# Side-chain swaps in a minibinder against a DUF306 domain-containing protein

The target was a DUF306 domain-containing protein from Pseudomonadota.

Target sequence: MTRIFILMFVVGLLSACHRPSSADQSKMQELQVISSGEQTLAKFSWQLIEATNANSERIDSLFLASKPDQSITLKFADKMLYIGNLFCNINSIGIHFKGNRLYAEQPIVATMMGCPDDINLRESTMIDILVNSPTLYLQSRKGQVQLLIETQKKEKLIFKGVQVNK

Starting binder sequence: PPKYRFREPFIYFRGKGPLDPEIMEEFKELNEEFKKDLKKSVRKARKEFEDKDEEEREEKEEEVVYSVMEKYQEKFHKVVLKLRRKLRR

The predicted pose of the binder on its target:
Amino acid sequence: MTRIFILMFVVGLLSACHRPSSADQSKMQELQVISSGEQTLAKFSWQLIEATNANSERIDSLFLASKPDQSITLKFADKMLYIGNLFCNINSIGIHFKGNRLYAEQPIVATMMGCPDDINLRESTMIDILVNSPTLYLQSRKGQVQLLIETQKKEKLIFKGVQVNK
Amino acid sequence: PPKYRFREPFIYFRGKGPLDPEIMEEFKELNEEFKKDLKKSVRKARKEFEDKDEEEREEKEEEVVYSVMEKYQEKFHKVVLKLRRKLRR
Repeated sequence: MTRIFILMFVVGLLSACHRPSSADQSKMQELQVISSGEQTLAKFSWQLIEATNANSERIDSLFLASKPDQSITLKFADKMLYIGNLFCNINSIGIHFKGNRLYAEQPIVATMMGCPDDINLRESTMIDILVNSPTLYLQSRKGQVQLLIETQKKEKLIFKGVQVNK
Repeated sequence: PPKYRFREPFIYFRGKGPLDPEIMEEFKELNEEFKKDLKKSVRKARKEFEDKDEEEREEKEEEVVYSVMEKYQEKFHKVVLKLRRKLRR
């Protein structure tokens, strides 16, 4: 049983996108929120660019110093979450949304290959974030479409959207 | 020691529920195909690069492992989609 929930966007989802005072118009362009939910998620490959814990410290385990140009990627298609550049196991995660909260469908199915310790930690860190019902936001920042994933522990992951050709 | 090791047979489940035996057999068959292809590909790379230094051999092994993983990722996800359709019914 698949439940389809509209992603909730924290900023700019209301007709309150009506400009605040006229003095703030130039600032609003950077904060403009992409309002279409799951369809917008599907249009992009999402590359991880930032990850911080509740203390605003970098979550270093999500990055490989030896492969700095091969960030974790996310793609949303066919009610599945595709995770790229883990360099370890295949993880197959069905998903659904309730509001802007992502839910991993059970069971989560994966291979279990023994990988180097840093790659194992990176994979487990990313999977634990995704399967513990994080909140998703779409935002526009510096002319870039971004996906923000926020955990209940206030970890914040920012992905840049790279448009996929259809 | 080798960087990558395969365990037999292995399917990791979180939030366990009853699984359709036919779908479980599909996972098993796909995993065996994946393991055979990976084993063959790694053996070929190790033989081809046996005269290279350790760092170069390890880099090539990682490249081959990743290439085989990408080849099977879509196939594995298709079986998961079948599982999801059966669970909805």

All structures and binding changes were computed from predicted interfaces, not measured.

## Trial 1

With R14S and H77T in place, the binder was predicted to bind far worse than the starting design. Originally, R14 had paired its backbone with target I108, while H77, on helix 2, lay against target M80 and Y82 and hydrogen-bonded to target S92. The variant could not be placed reliably. Both shorter side chains may have given up useful packing.

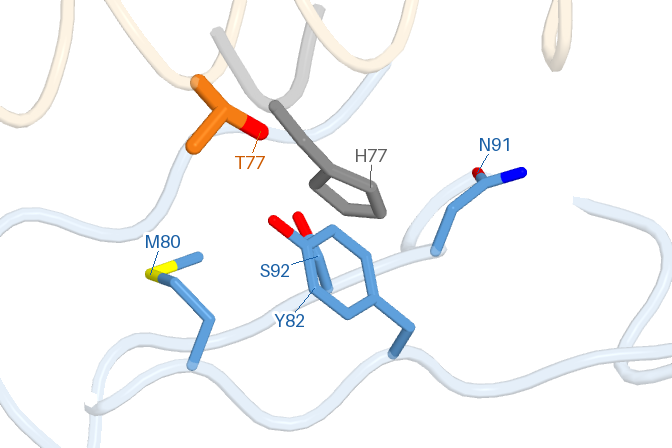
H77T beside target M80, Y82 and S92, with the old side chain gray, the new one orange and target residues blue. In every panel, a dashed line is a polar contact in that particular model; a bond that most other predictions lack is treated as absent in the text.

## Trial 2

Together, Y4D, F13L and R88L were expected to weaken binding. The loop residue Y4 had hydrogen-bonded to the target F87 backbone and covered target M113, C115 and P116. F13 had met target P107 and V109, and R88 had no stable partner. No dependable pose emerged, although a charged aspartate seemed ill suited to the largely nonpolar patch beneath Y4.

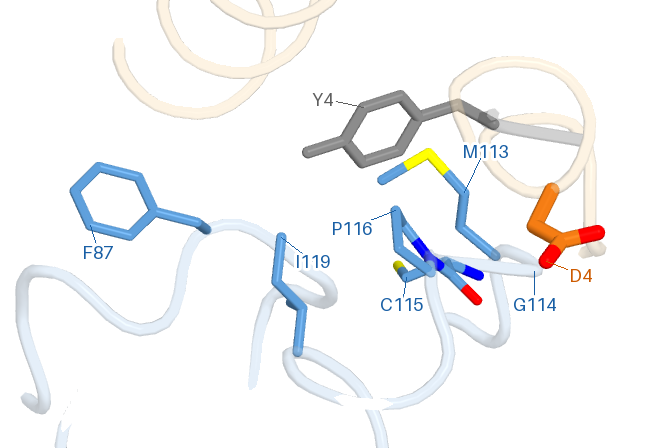
Y4D, overlaid on the earlier pose, near target F87, M113, C115 and P116.

## Trial 3

Given K3P, E62M and L81R, the binder was modelled as binding more readily, and it became the parent sequence. On helix 2, R81 replaced leucine's packing against target M80 with a hydrogen bond to target Y82. Nearby, R84 and R88 gained hydrogen bonds to the target backbone. These additions may have outweighed the loss of K3's contact with target P116 and E62's salt bridge to target K67, but no swap was tested alone.

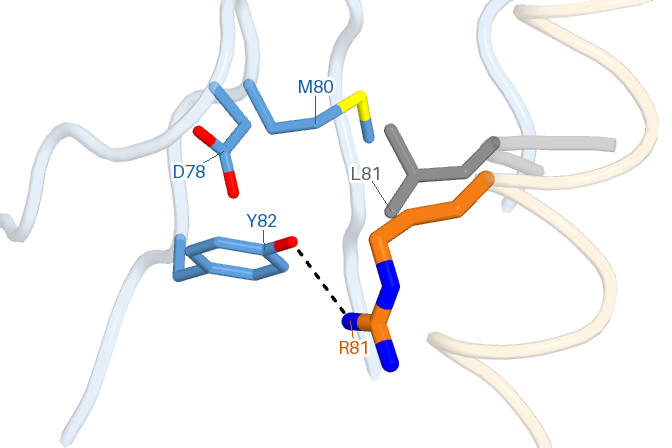
L81R beside target D78, M80 and Y82.

## Trial 4

The G15T and H77S variant showed far poorer predicted binding than the parent sequence. G15, in a loop, had only grazed target Q106, whereas H77 had rested on target Y82. As in trial 1, replacing the histidine ring with a small polar group coincided with an uncertain pose, suggesting that the ring mattered.

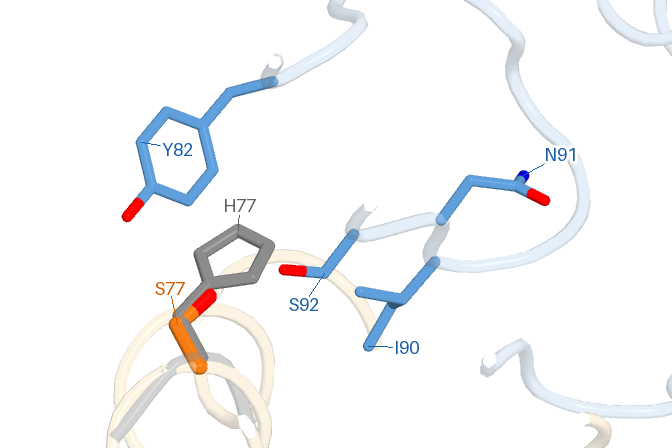
H77S, overlaid on the earlier pose, near target Y82, I90 and S92.

## Trial 5

With Y12S and F49Y in place, predicted binding improved, and both swaps entered the parent sequence. On the binder's strand, Y12 had paired its backbone with target A110 and leaned on target M112, while S12 merely brushed that methionine. Position 49, on helix 1, had no lasting target contact in either form. The contacts did not explain the gain.

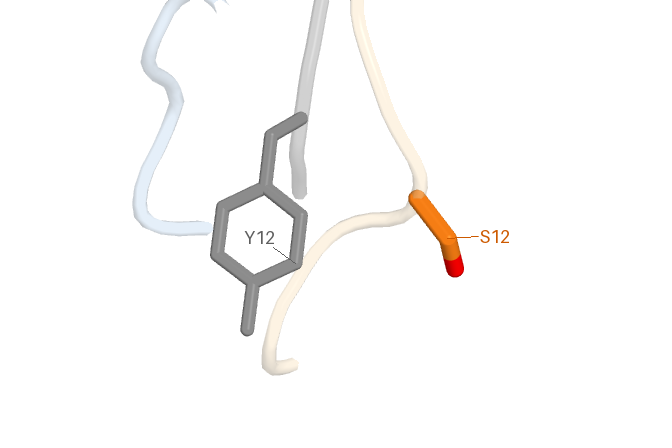
Y12S, with the old binder overlaid on the new pose and no target residue close enough to draw.

## Trial 6

G15T, Q73L and R88Y were expected to weaken binding greatly. T15 gained a hydrogen bond to target Q106, and L73 extended glutamine's contact with target I90 to target V109 and A110. However, Y88 lost arginine's hydrogen bond to the target K79 backbone and its salt bridge with target E105. The binder also shifted, and Y4 lost its hold on target F87, C115 and P116. The central gains apparently could not offset these losses.

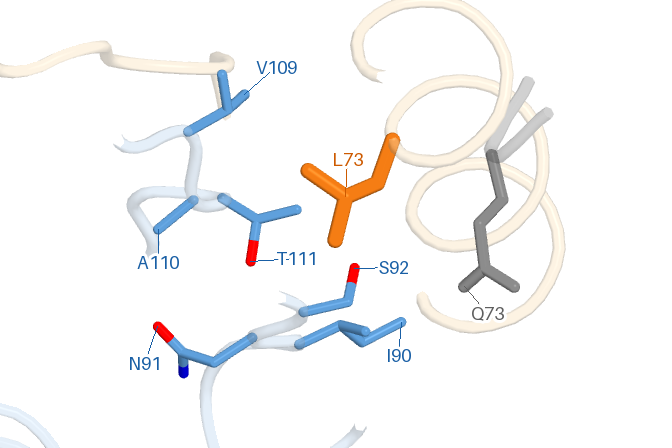
Q73L, with the old binder overlaid on the new pose, near target I90, V109 and A110.

## Trial 7

Carrying Y4P and R14E, the binder was modelled as binding much less readily. E14 preserved the backbone pairing with target I108, but P4 kept only target P116 among the tyrosine's partners. The neighbouring R5 also lost its backbone hydrogen bond to target G114. Proline, which restricts the backbone and lacks tyrosine's reach, probably unsettled this loop, though the charge reversal at position 14 could have contributed.

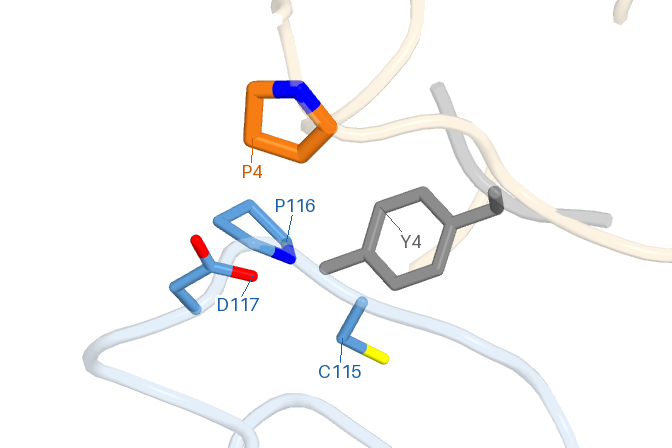
Y4P, with the old binder overlaid on the new pose, near target C115, P116 and D117.

## Trial 8

The F27Y and H77L variant showed far poorer computed binding. In the parent sequence, F27 on helix 1 touched target V109, and H77 combined packing on target Y82 with a hydrogen bond to target S92. The variant's placement was uncertain. Leucine's side chain could not supply that bond, and the added tyrosine hydroxyl may have been unwelcome beside a valine.

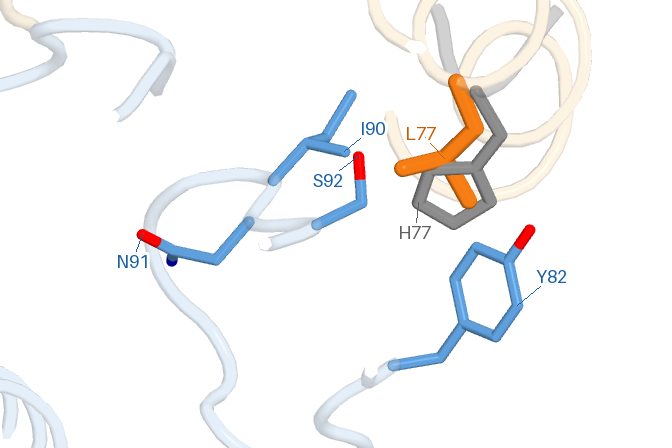
H77L, overlaid on the earlier pose, near target Y82, I90 and S92.

## Trial 9

With Y4F, S12Q and Y66H in place, the binder was predicted to bind far worse. Q12 made a backbone hydrogen bond with target A110, and H66 stayed against target F87 as tyrosine had. F4 still covered target C115 and P116, but lost target M113 and the hydrogen bond to the target F87 backbone. R5 again came away from target G114. This suggested a role for the Y4 hydroxyl without isolating it.

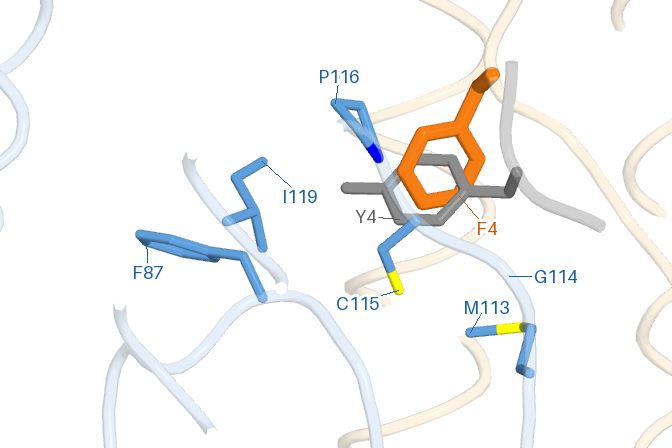
Y4F beside target F87, M113, C115 and P116.

## Trial 10

R81F and R84W were expected to weaken binding sharply. R81 had hydrogen-bonded to target Y82. R84 had lain along target M80 and G94, forming a salt bridge with target E105 and a hydrogen bond to the target Q106 backbone. No trustworthy pose was obtained, but two bulky rings may have fitted poorly where flexible chains had lain.

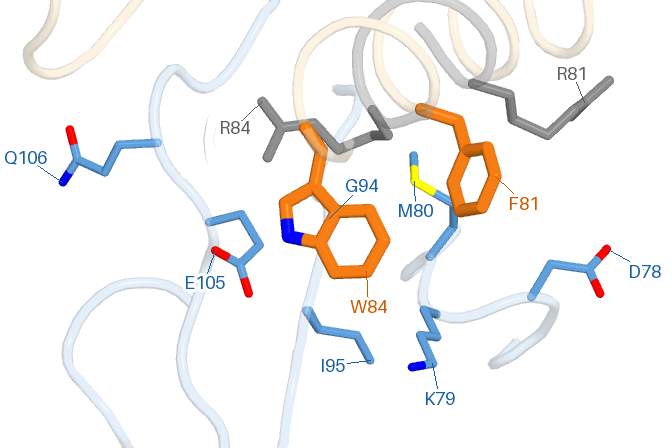
R84W and R81F near target M80, G94, E105 and Q106.

## Trial 11

Given F6V, L83T and R88S, the binder was modelled as binding much less readily. V6 lost only a glancing contact with target M113, and T83 settled against target P107, which leucine had just skimmed. S88, short and uncharged, gave up the links to target K79 and E105. As in trial 6, losing these interactions was a plausible cause.

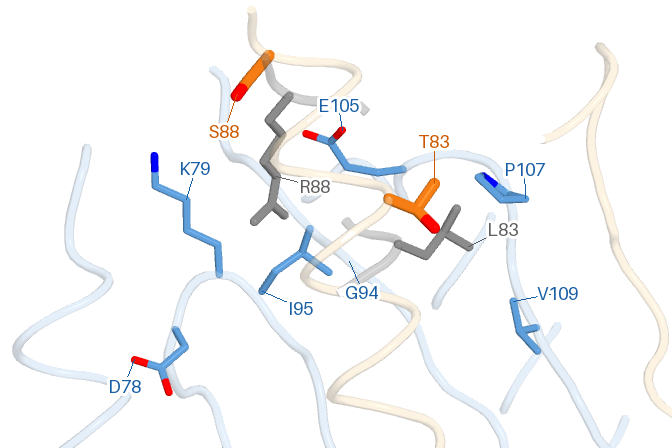
R88S and L83T near target K79, E105, P107 and V109.

## Trial 12

The F10Y, F76W and R84M variant showed far poorer predicted binding. F10 had touched target T111, F76 had sat among target I90, V109, A110 and T111, and R84 had spanned target M80, G94 and E105. Tryptophan may have crowded the central site, but without a reliable pose the loss could not be assigned to one swap.

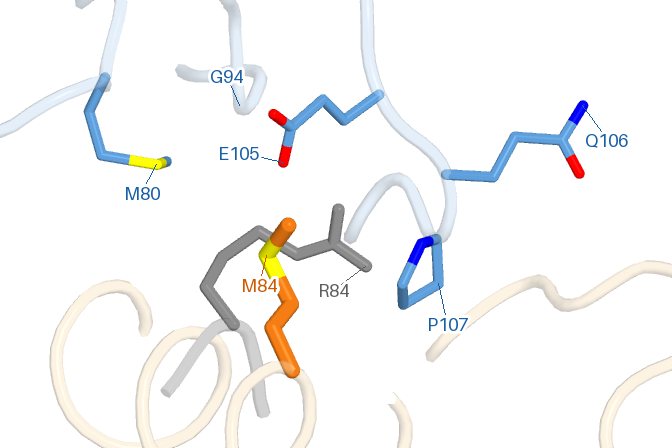
R84M near target M80, G94, E105 and Q106.

## Trial 13

With E8D and F76W in place, the binder was predicted to bind worse. Neither acidic residue at loop position 8 engaged the target consistently. W76 retained target I90, A110 and T111 but lost target V109. This pointed to the larger ring as the likelier cause, with phenylalanine better matched to this mostly nonpolar surface.

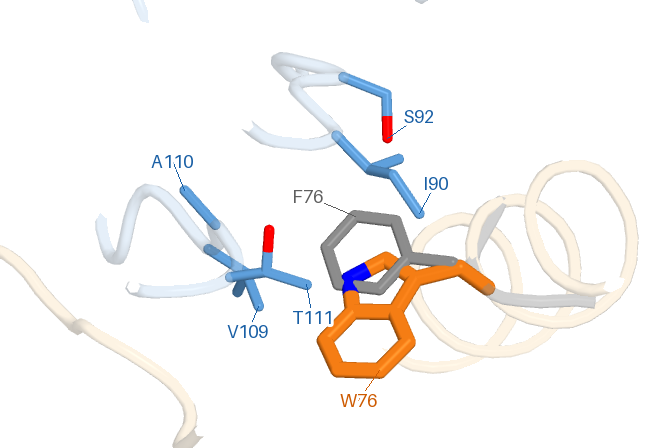
F76W among target I90, S92, V109, A110 and T111.

## Trial 14

E58Y and R84M were expected to strengthen binding, and both joined the parent sequence. On helix 2, E58 had lacked a stable partner, whereas Y58 reached target P116, a favourable kind of pairing between an aromatic ring and proline. M84 kept arginine's packing against target M80, G94 and E105 without its salt bridge or hydrogen bond. A flexible, unbranched chain thus seemed sufficient there, making R84M an unlikely sole cause of the loss in trial 12.

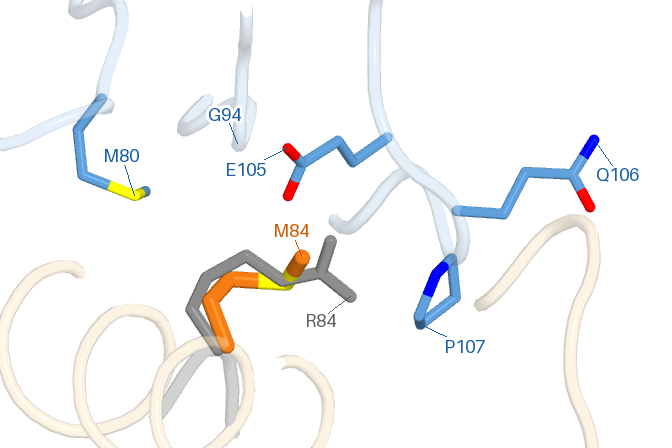
R84M beside target M80, G94, E105 and P107.

## Trial 15

Carrying F10Y and L19I, the binder was modelled as binding about as before, and the parent sequence was retained. Y10 preserved phenylalanine's backbone pairing and packing with target M112, while I19 met target P107 as leucine had. Both conservative swaps appeared to be tolerated because they kept the same partners.

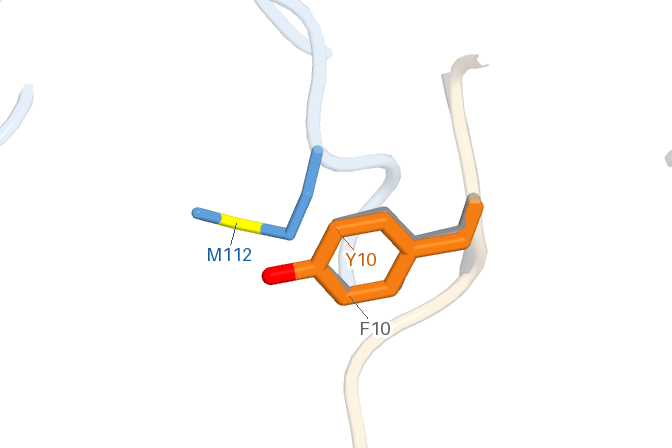
F10Y beside target M112.

## Trial 16

The P9L, F13Y and R14K variant showed poorer computed binding. Position 9 made only marginal contacts in either form. Y13 lay against target P107 where phenylalanine had met target V109, and K14 lost the backbone pairing with target I108. Since glutamate had kept that pairing in trial 7, a displaced strand seemed a likelier explanation than a specific need for arginine.

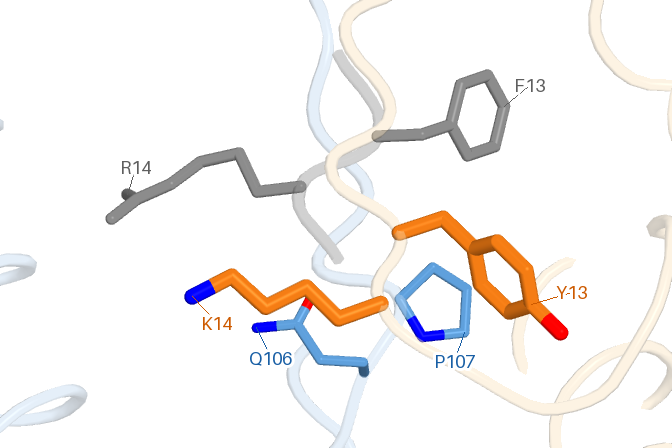
F13Y and R14K, with the old binder overlaid on the new pose, near target Q106 and P107.

## Final design and target preferences

The best design came from trial 14 and carried K3P, Y12S, F49Y, E58Y, E62M, L81R and R84M. It was predicted to bind far better than the starting design, with a confidently modelled interface.

Final binder sequence: PPPYRFREPFISFRGKGPLDPEIMEEFKELNEEFKKDLKKSVRKARKEYEDKDEEERYEKEMEVVYSVMEKYQEKFHKVVRKLMRKLRR

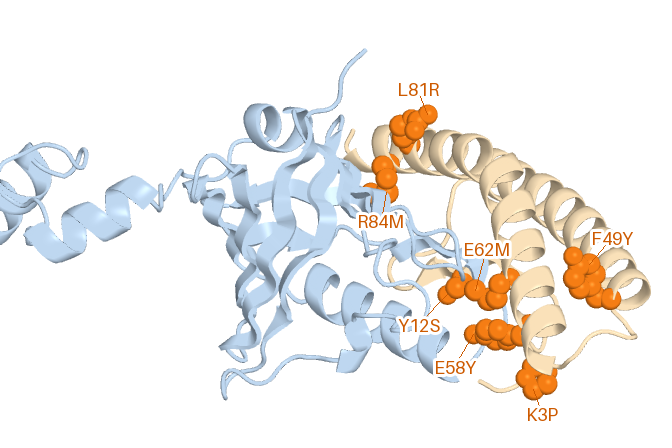
The whole final complex, with the target pale blue, the binder pale orange and side chains that differ from the start as orange spheres.

The predictions favoured a binder strand paired through the backbones of positions 10, 12 and 14 with target M112, A110 and I108. Serine sufficed at position 12 and made that pairing in the final model. Alongside the strand, nonpolar side chains covered the centre: F13, F27, F76 and V80 met target V109, while V65 and M69 met target M113.

At one end of the site, the predictions favoured tyrosines at binder positions 4 and 58 against target P116. At the other, they favoured H77 and R81 against target Y82, a flexible chain such as methionine at position 84, and R88 reaching target K79 and E105.

They disfavoured variants that replaced Y4, H77 or R88, enlarged F76 to tryptophan, placed aromatic rings at both 81 and 84, or broke the pairing with target I108. Because every trial combined swaps, these preferences for individual positions remained inferences.